Target, an acyl carrier protein from Micromonospora: MTDNTRWPPGFEALLRRYLTIDEGAELTPEMALAEHGLDSMATVSLLLDLESEYAVTIPDDRLMDFVTTDVGGLWKMLADAGATPSVARDGGGMSR

Starting binder, an antibody Fv: VH: QVQLQESGPGLVKPSETLSLTCTVSGYSITSGLGWNWIRQPFGKGLEWMGYISFNGRTYFNPSLKNRVTISRDTSKNQFSLKLSSVTAADTAVYYCARAEPFAILDYWGQGTTVTVSS VL: DIQMTQSPSSLSASVGDRVTITCRASQDGSTLINWYQQKPGKAPKLLIYYNSNLESGVPSRFSGSGSGTDYTFTISSLQPEDIATYFCQQAGYGFITFGGGTKLEIK

This is the structural model for those sequences.
């Protein structure tokens, strides 16, 4: 168990916009992004949304890892770049 | 050994619909990645027209004002472009291309010239 | 709504010269520039991806760098076979944008 597998709810909501995951299915750290519908254009959008949401920049040399990783690895990559569970964009109006 | 090849009429009359097909070999268009149309007027730059993903999702250049349709025939491993209401400004070389993640265009067809003329 | 301003639009240089081509994005926040070479009558060919990564089989005299809104493509020692038009390319939310191109000629 590590803190990098305990992502904030906003991270999961953001991923579900780009991935194909059965309604009601749990998002697990071991789910590979590529196996869950992440297409080439969605990859750009997902990266841009994550960098904006967590105010981080993924290093250029880690972008292939971004493509090939799983959900847990993706959160770890963001955390290594400075993202924290408590530093997410305010979604107060959307979380009612 | 991935290869892309454009086909279609080289001459289209104004106001008609331009229709092109890209045949892909060496990679299944439903296995992954994205499948693009790009055009280049003679002596000018490249203009991205749109994309269809391996799962059928489409993305279009907003500047083409909904004139673009991209579709696929997965049984023939082909994807196609339709551009409606063409004018002389649509005369160009048309390319199909494969997009890797982050929109890297790694394989391109040879291009096909389409002339819009009476 | 990212626009790519590529400069210069044309360039003439001698064999052995260092050549620099720039692209400027209209907005900060994208780090993903790809660079293409297009020889006369041919389709574009990918040279550099993710700002600075050299595509397999591309000579090491080609390089890319940059961050934020400003990106450069460099040929360290120009060769005769480098006559081409060069394009930068960026992607945004649901779209792809090319720079206007740089036509490179040998003096």
């Amino acid at each position: 168990m590590t803190d990098n597998t305990r992502w904030p709810p906003g991270f999961e909501a953001l991923l579900r916009r780009y991935l194909t995951i059965d309604e009601g299915a749990e998002l697990t750290p071991e789910m590979a992004l590529a196996e869950h519908g992440l297409d080439s254009m969605a990859t750009v959008s997902l990266l841009l949304d994550l960098e904006s949401e967590y105010a981080v920049t993924i290093p250029d040399d880690r972008l292939m890892d971004f493509v090939t990783t799983d959900v847990g690895g993706l959160w770890k990559m963001l955390a290594d770049a400075g993202a924290t569970p408590s530093v997410a964009r305010d979604g107060g109006g959307m979380s009612r | 050994q991935v290869q892309l090849q454009e086909s279609g009429p080289g001459l289209v009359k104004p106001s008609e619909t331009l229709s092109l097909t890209c045949t892909v070999s060496g990679y299944s268009i439903t296995s992954g990645l994205g499948w693009n149309w790009i055009r280049q007027p003679f002596g000018k730059g490249l203009e991205w027209m749109g994309y269809i993903s391996f799962n059928g999702r489409t993305y279009f250049n907003p500047s083409l004002k909904n004139r673009v349709t991209i579709s696929r025939d997965t049984s023939k491993n082909q994807f196609s472009l339709k551009l409606s209401s063409v004018t002389a400004a649509d005369t160009a070389v048309y390319y199909c291309a494969r997009a890797e993640p982050f929109a890297i265009l790694d394989y391109w067809g040879q291009g096909t010239t389409v002339t819009v003329s009476s | 709504d990212i626009q790519m301003t590529q400069s210069p639009s044309s360039l003439s240089a001698s064999v052995g010269d260092r050549v620099t081509i720039t692209c400027r994005a209209s907005q900060d926040g994208s780090t993903l520039i790809n660079w293409y070479q297009q020889k006369p009558g041919k389709a574009p060919k990918l040279l550099i991806y993710y700002n600075s990564n050299l595509e397999s089989g591309v000579p090491s005299r080609f390089s890319g760098s940059g961050s934020g809104t400003d990106y450069t493509f460099t040929i360290s020692s120009l060769q005769p076979e480098d006559i081409a038009t060069y394009f930068c390319q960026q992607a945004g939310y649901g779209f792809i944008t090319f720079g206007g191109g740089t036509k490179l000629e040998i003096k």

The site runs from a loop bearing D39 through the helical residues S40 to E51, and on to D60, L63, M64, F66 and V67. It mixes hydrophobic side chains with acidic ones. Binder residues are marked VH or VL, and unmarked residues belong to the target. Numbering is sequential along each chain and follows no antibody scheme. Every structure here is predicted, and every binding outcome is inferred from those predictions without any measurement.

Problem 1. What does VH Y51K, in CDR-H2, do to the starting design?

Solution. It is expected to reduce affinity sharply. The tyrosine lies against S40 and M41 and hydrogen-bonds to their backbone. The lysine variant cannot be placed reliably, so its contacts are unknown, but a flexible, charged chain is probably a poor substitute for the ring.

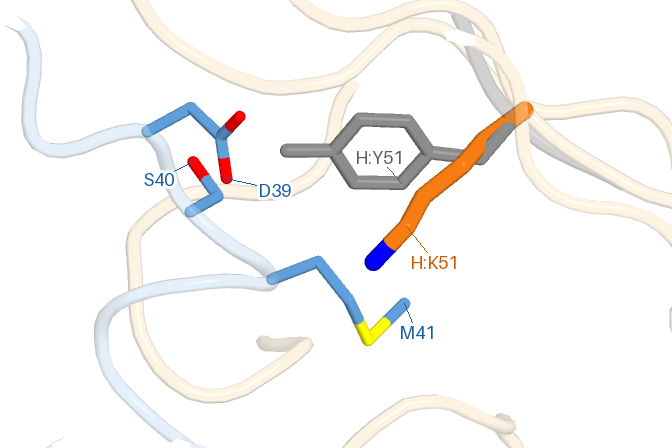
VH Y51K overlaid on the earlier pose near D39, S40 and M41, with the old side chain gray, the new one orange and target residues blue. These views use one predicted model apiece and draw its polar contacts as dashes; only those that persist from model to model count as bonds in the text.

Problem 2. How does VH E100W in CDR-H3 fare together with VL Y93M in CDR-L3?

Solution. This is a far poorer predicted binder. VH E100 only grazes S40, whereas VL Y93 rests on S45, L48 and D49 and hydrogen-bonds to D49. No trustworthy pose emerges for the variant. Either the loss of the tyrosine or the bulk of the tryptophan could be responsible.

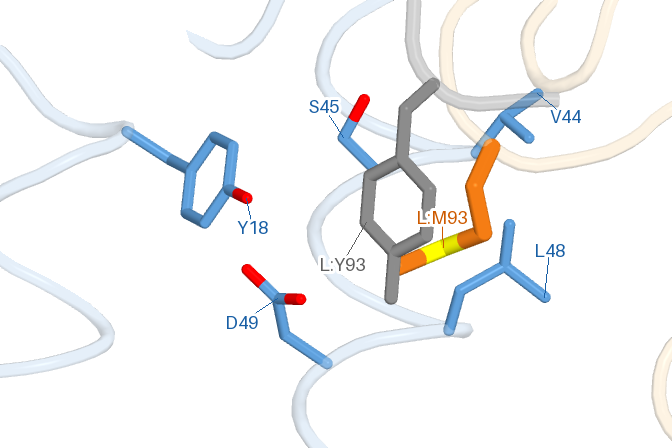
VL Y93M overlaid on the earlier pose, near S45, L48 and D49.

Problem 3. What follows from VH Y59D in CDR-H2 with VL E55Q in CDR-L2?

Solution. Predicted affinity is about unchanged, and the starting design stays. VH Y59 hydrogen-bonds to D39 and touches M41. Aspartate does neither, and VH Y51 also loses its hydrogen bonds and its packing on S40. VL position 55 has no lasting contact in either form. The contacts do not explain why these losses cost so little.

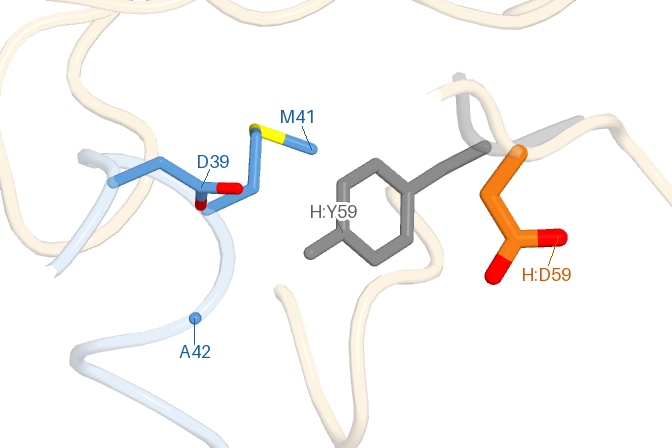
VH Y59D with D39, M41 and A42.

Problem 4. What happens when VL Y93W enlarges a CDR-L3 ring?

Solution. The mutation is expected to reduce affinity, and it leaves the pose uncertain. Tryptophan is still aromatic but lacks the hydroxyl that can bond to D49. This suggests that the surface at S45, L48 and D49 prefers tyrosine's size, its polar tip or both.

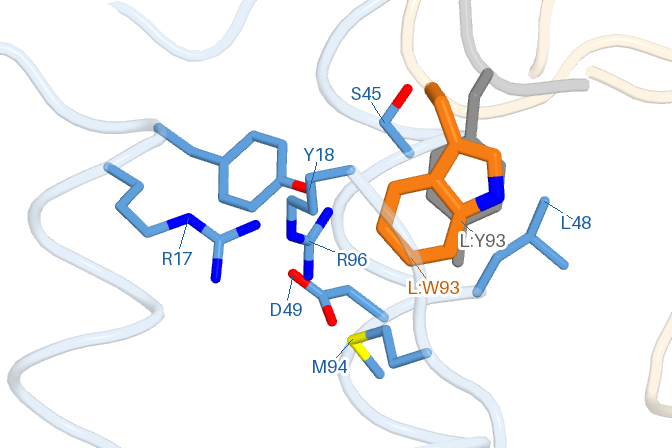
VL Y93W with Y18, S45, L48 and D49.

Problem 5. How does the design respond to VH A99N in CDR-H3 plus VL Y50D in CDR-L2?

Solution. It becomes a poorer predicted binder. Beforehand, the VH A99 backbone bonds to S40 and VL Y50 covers L63 and M64. Afterwards there is no dependable pose. An acid beside that hydrophobic patch and D60 is a plausible liability, though the two mutations are not separated.

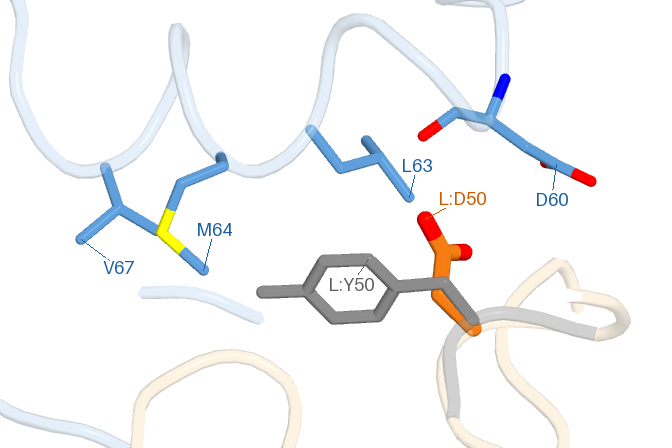
VL Y50D overlaid on the earlier pose, near D60, L63 and M64.

Problem 6. What is the effect of VH F102L, in CDR-H3?

Solution. It is expected to enhance affinity, and the variant becomes the running best. Leucine meets the same residues as phenylalanine: T43, V44, L47, L63, F66 and V67. The backbone hydrogen bond at this position moves from S40 to T43. The smaller side chain may let the loop settle more comfortably into this largely hydrophobic pocket.

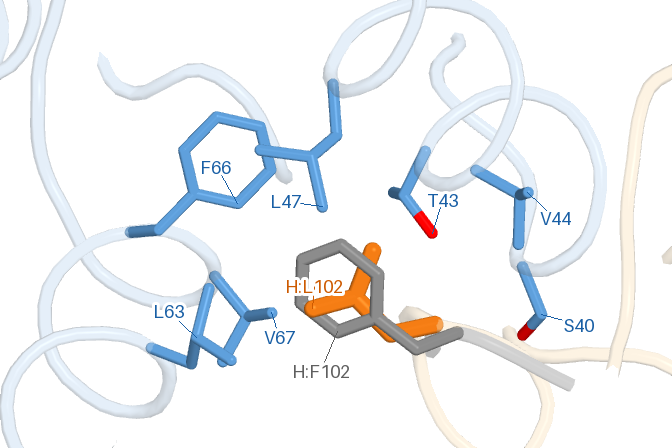
VH F102L among T43, V44, L47, L63, F66 and V67.

Problem 7. What comes of adding VH A99D in CDR-H3 and VL A91V in CDR-L3?

Solution. Predicted binding holds roughly level, so neither is kept. The aspartate only brushes S40, losing alanine's backbone bond, while valine touches V44 as its predecessor does. The backbones of VH L102 and VH A103 pick up bonds to S40, perhaps offsetting CDR-H3 contacts lost at T43 and F66.

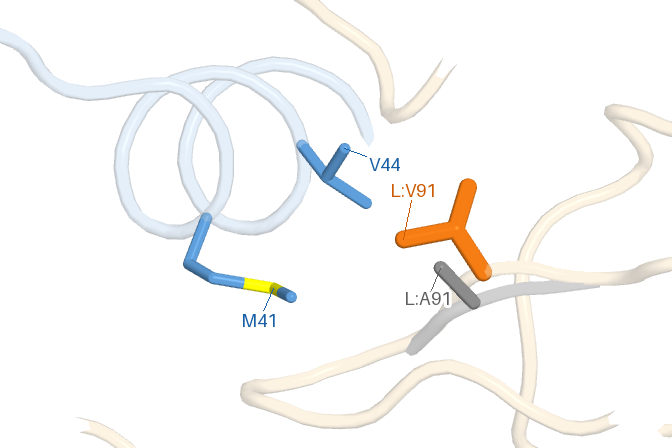
VL A91V with M41 and V44.

Problem 8. How do the neighbouring CDR-L1 mutations VL S30I and VL T31H fare?

Solution. Together they give a better predicted binder, and both carry forward. Where threonine scarcely reaches E51, histidine hydrogen-bonds to it and lies against E51 and T57. Isoleucine only skims L48, much as serine skims V44 and L48, and VL L32 trades contact with L63 for V44. A hydrogen-bond donor suits the acidic E51, but this trial cannot assign the gain to either mutation.

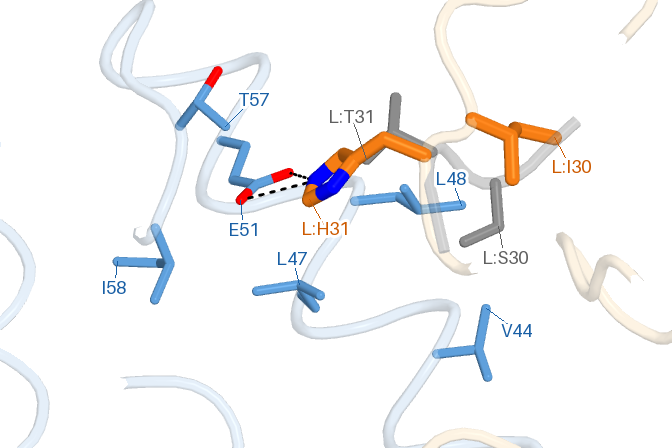
VL S30I and VL T31H with V44, L48, E51 and T57.

Problem 9. What if two glycines are replaced, through VH G34Y in CDR-H1 and VL G92Q in CDR-L3?

Solution. The pair is expected to reduce affinity greatly. VH G34 sits just within reach of S40, and VL G92 of M41, V44 and L48. The variant has no reliable placement. Either position may lack room for a side chain or need glycine's backbone freedom.

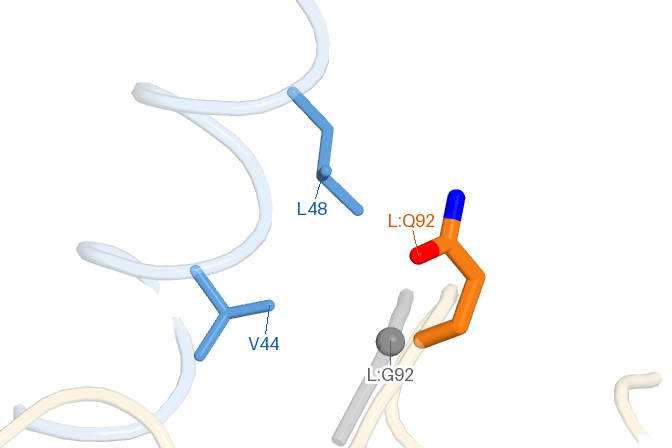
VL G92Q overlaid on the earlier pose, near V44 and L48.

Problem 10. What do two histidines do, VH Y59H in CDR-H2 and VL L32H in CDR-L1?

Solution. They make a much poorer predicted binder. VH H59 gives up tyrosine's contacts with D39 and M41, and VL H32 barely meets V44 and L47, where leucine packs. VH Y51 gains a bond to D39, but other contacts with S40, M41 and D60 disappear. Since losing VH Y59 is tolerated in trial 3, suspicion falls on VL H32, a polar ring facing a hydrophobic surface, although it is not tested alone.

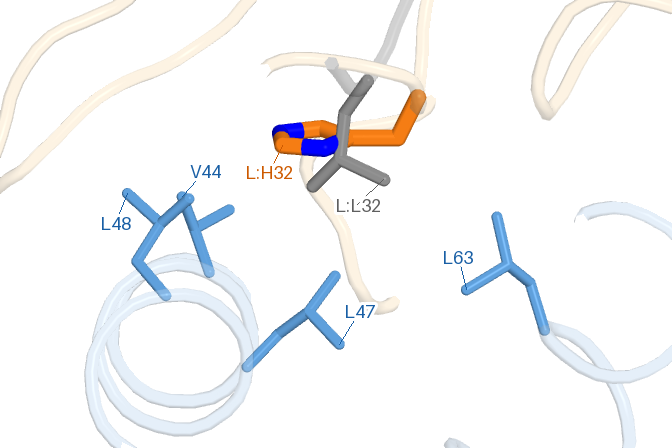
VL L32H with V44, L47, L48 and L63.

Problem 11. What results from adding positive charge with VH N55R in CDR-H2 and VL N53K in CDR-L2?

Solution. A large reduction in affinity is expected. VH N55 lightly touches G37 and D39, and VL N53 hydrogen-bonds to the D60 backbone. The variant's pose is too uncertain to read. Although the site is acidic, these longer side chains may fit badly or sacrifice that backbone bond.

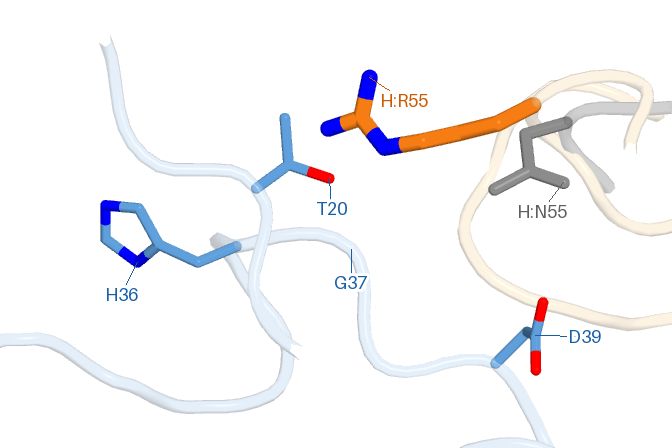
VH N55R with T20, H36, G37 and D39.

Problem 12. How does VH Y59V in CDR-H2 combine with VH A103L in CDR-H3?

Solution. The variant is a far poorer predicted binder. Valine keeps the M41 contact but cannot bond to D39. Leucine presses on S40, M41 and V44, where alanine hardly touches the target, while VH Y51 loses hold of S40 and VH L102 loses its bond to T43. The added bulk may displace its neighbours, so extra contact need not help.

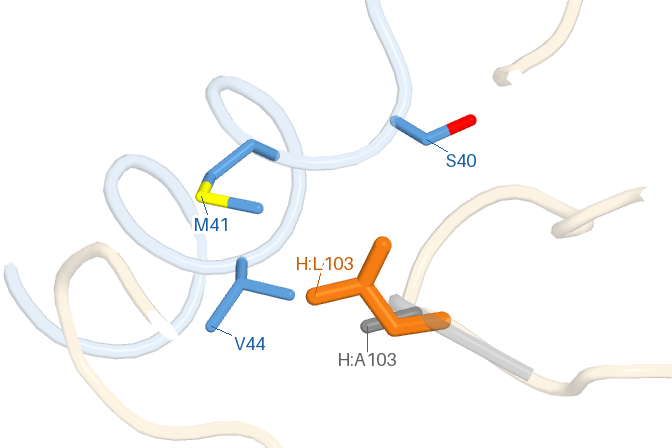
VH A103L with S40, M41 and V44.

Problem 13. What happens when VH L102F and VL H31T restore two starting residues?

Solution. The reversal is expected to reduce affinity substantially. Phenylalanine occupies the same pocket without the backbone bond to T43, and threonine loses the E51 bond and the T57 contact. CDR-L2 contacts with D60 and M64 also fall away. The result agrees with trials 6 and 8, and shows that VL S30I alone cannot sustain the predicted gains.

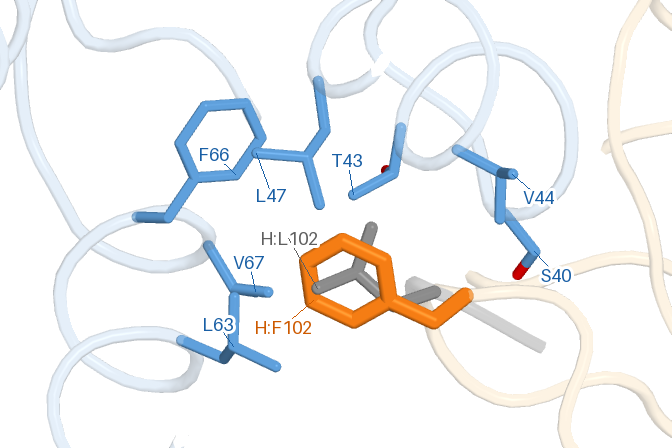
VH L102F among T43, V44, L47, L63, F66 and V67.

Problem 14. What is the effect of VH Y51F with VH R57Y, both in CDR-H2?

Solution. Little change in affinity is expected, and the running best stands. Phenylalanine loses the hydrogen bonds to the S40 and M41 backbone but lies against both residues and D39. Set beside trial 1, this suggests that the ring matters more than its hydroxyl. VH R57, salt-bridged to D39 in the starting design, is by now only marginally in contact, so little may be lost when tyrosine fails to engage.

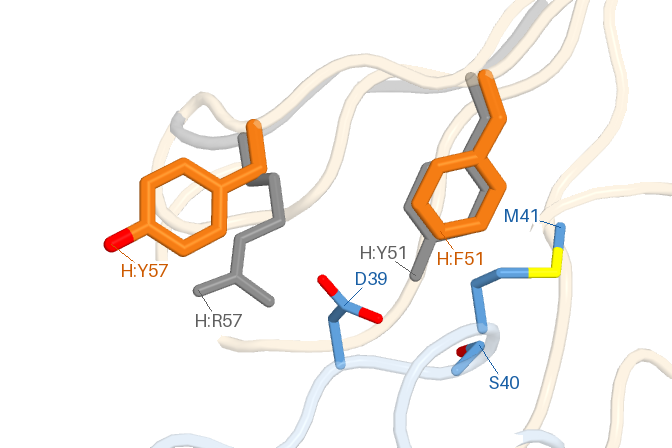
VH Y51F and VH R57Y with D39, S40 and M41.

Problem 15. How does VH L102I, an exchange of isomers in CDR-H3, fare?

Solution. It yields a much poorer predicted binder. Isoleucine touches the same pocket residues, but its backbone bonds to S40 instead of T43, and VH S53 gains a bond to D39. These contacts hardly account for so large a drop. Branching next to the backbone may strain the fit.

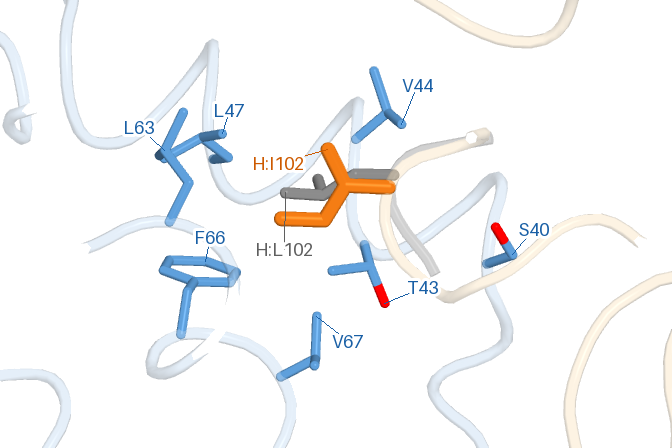
VH L102I with S40, T43, V44, L47, L63, F66 and V67.

Problem 16. What does VL A91V, in CDR-L3, do on its own?

Solution. It is expected to reduce affinity. Valine still meets V44, but VH W48 loses M41 and VH L102 loses its bond to T43, as though the added bulk shifts the interface. The same mutation belongs to a neutral pair in trial 7, where VH A99D or the earlier CDR-L1 sequence may accommodate it.

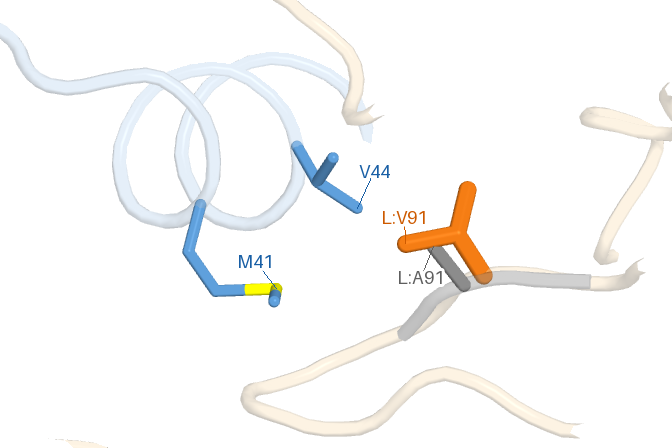
VL A91V beside M41 and V44.

Problem 17. What follows from VH Y59I in CDR-H2 with VH L102V in CDR-H3?

Solution. The result is a far poorer predicted binder, with no credible pose. The tyrosine that bonds to D39 is gone, as is the leucine in the hydrophobic pocket. Valine is shorter and branches next to the backbone, which echoes trial 15, but either mutation could contribute.

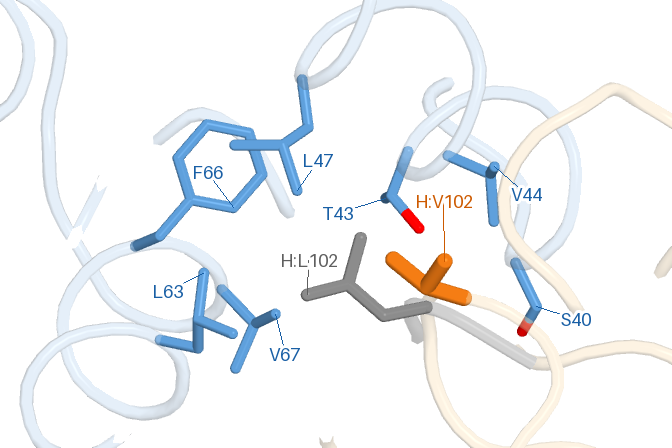
VH L102V overlaid on the earlier pose, near T43, V44, L47, L63, F66 and V67.

The overall best comes from trial 8 and carries VH F102L, VL S30I and VL T31H. It is a far better predicted binder than the starting design, with an interface modelled at moderate confidence.

Final binder: VH: QVQLQESGPGLVKPSETLSLTCTVSGYSITSGLGWNWIRQPFGKGLEWMGYISFNGRTYFNPSLKNRVTISRDTSKNQFSLKLSSVTAADTAVYYCARAEPLAILDYWGQGTTVTVSS VL: DIQMTQSPSSLSASVGDRVTITCRASQDGIHLINWYQQKPGKAPKLLIYYNSNLESGVPSRFSGSGSGTDYTFTISSLQPEDIATYFCQQAGYGFITFGGGTKLEIK

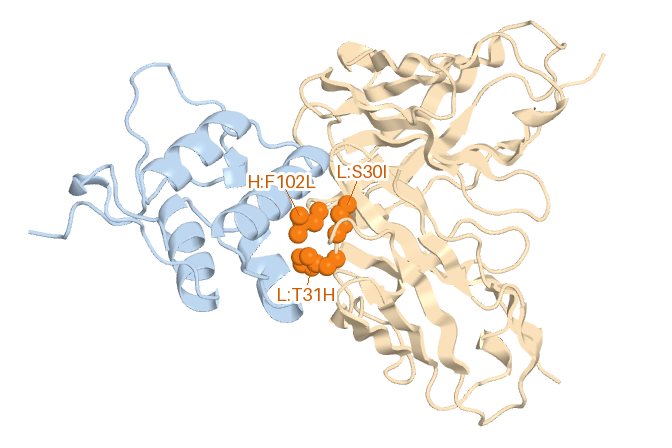
The whole final complex, with the target pale blue, the binder pale orange and the side chains that differ from the start as orange spheres.

Against this target, the predictions favor leucine at VH 102 for the pocket formed by T43, V44, L47, L63, F66 and V67, ahead of phenylalanine or isoleucine. They also favor an aromatic ring at VH 51 against S40 and M41, and tyrosine at VL 93 to reach D49. Evidence from paired mutations, which is less certain, supports VL H31 bonding to E51 alongside VL I30, VL L32 on V44 and L47, VL Y50 on L63 and M64, and VL N53 at the D60 backbone. VH Y59 bonds to D39, though one variant does without it at no clear cost.

The predictions prefer alanine to valine at VL 91, and more tentatively favor small residues at VH 34, VH 103 and VL 92. They argue against crowding the helix face from S40 to V44, placing charged or polar groups on the hydrophobic patches, and adding positive charge merely because the site is acidic.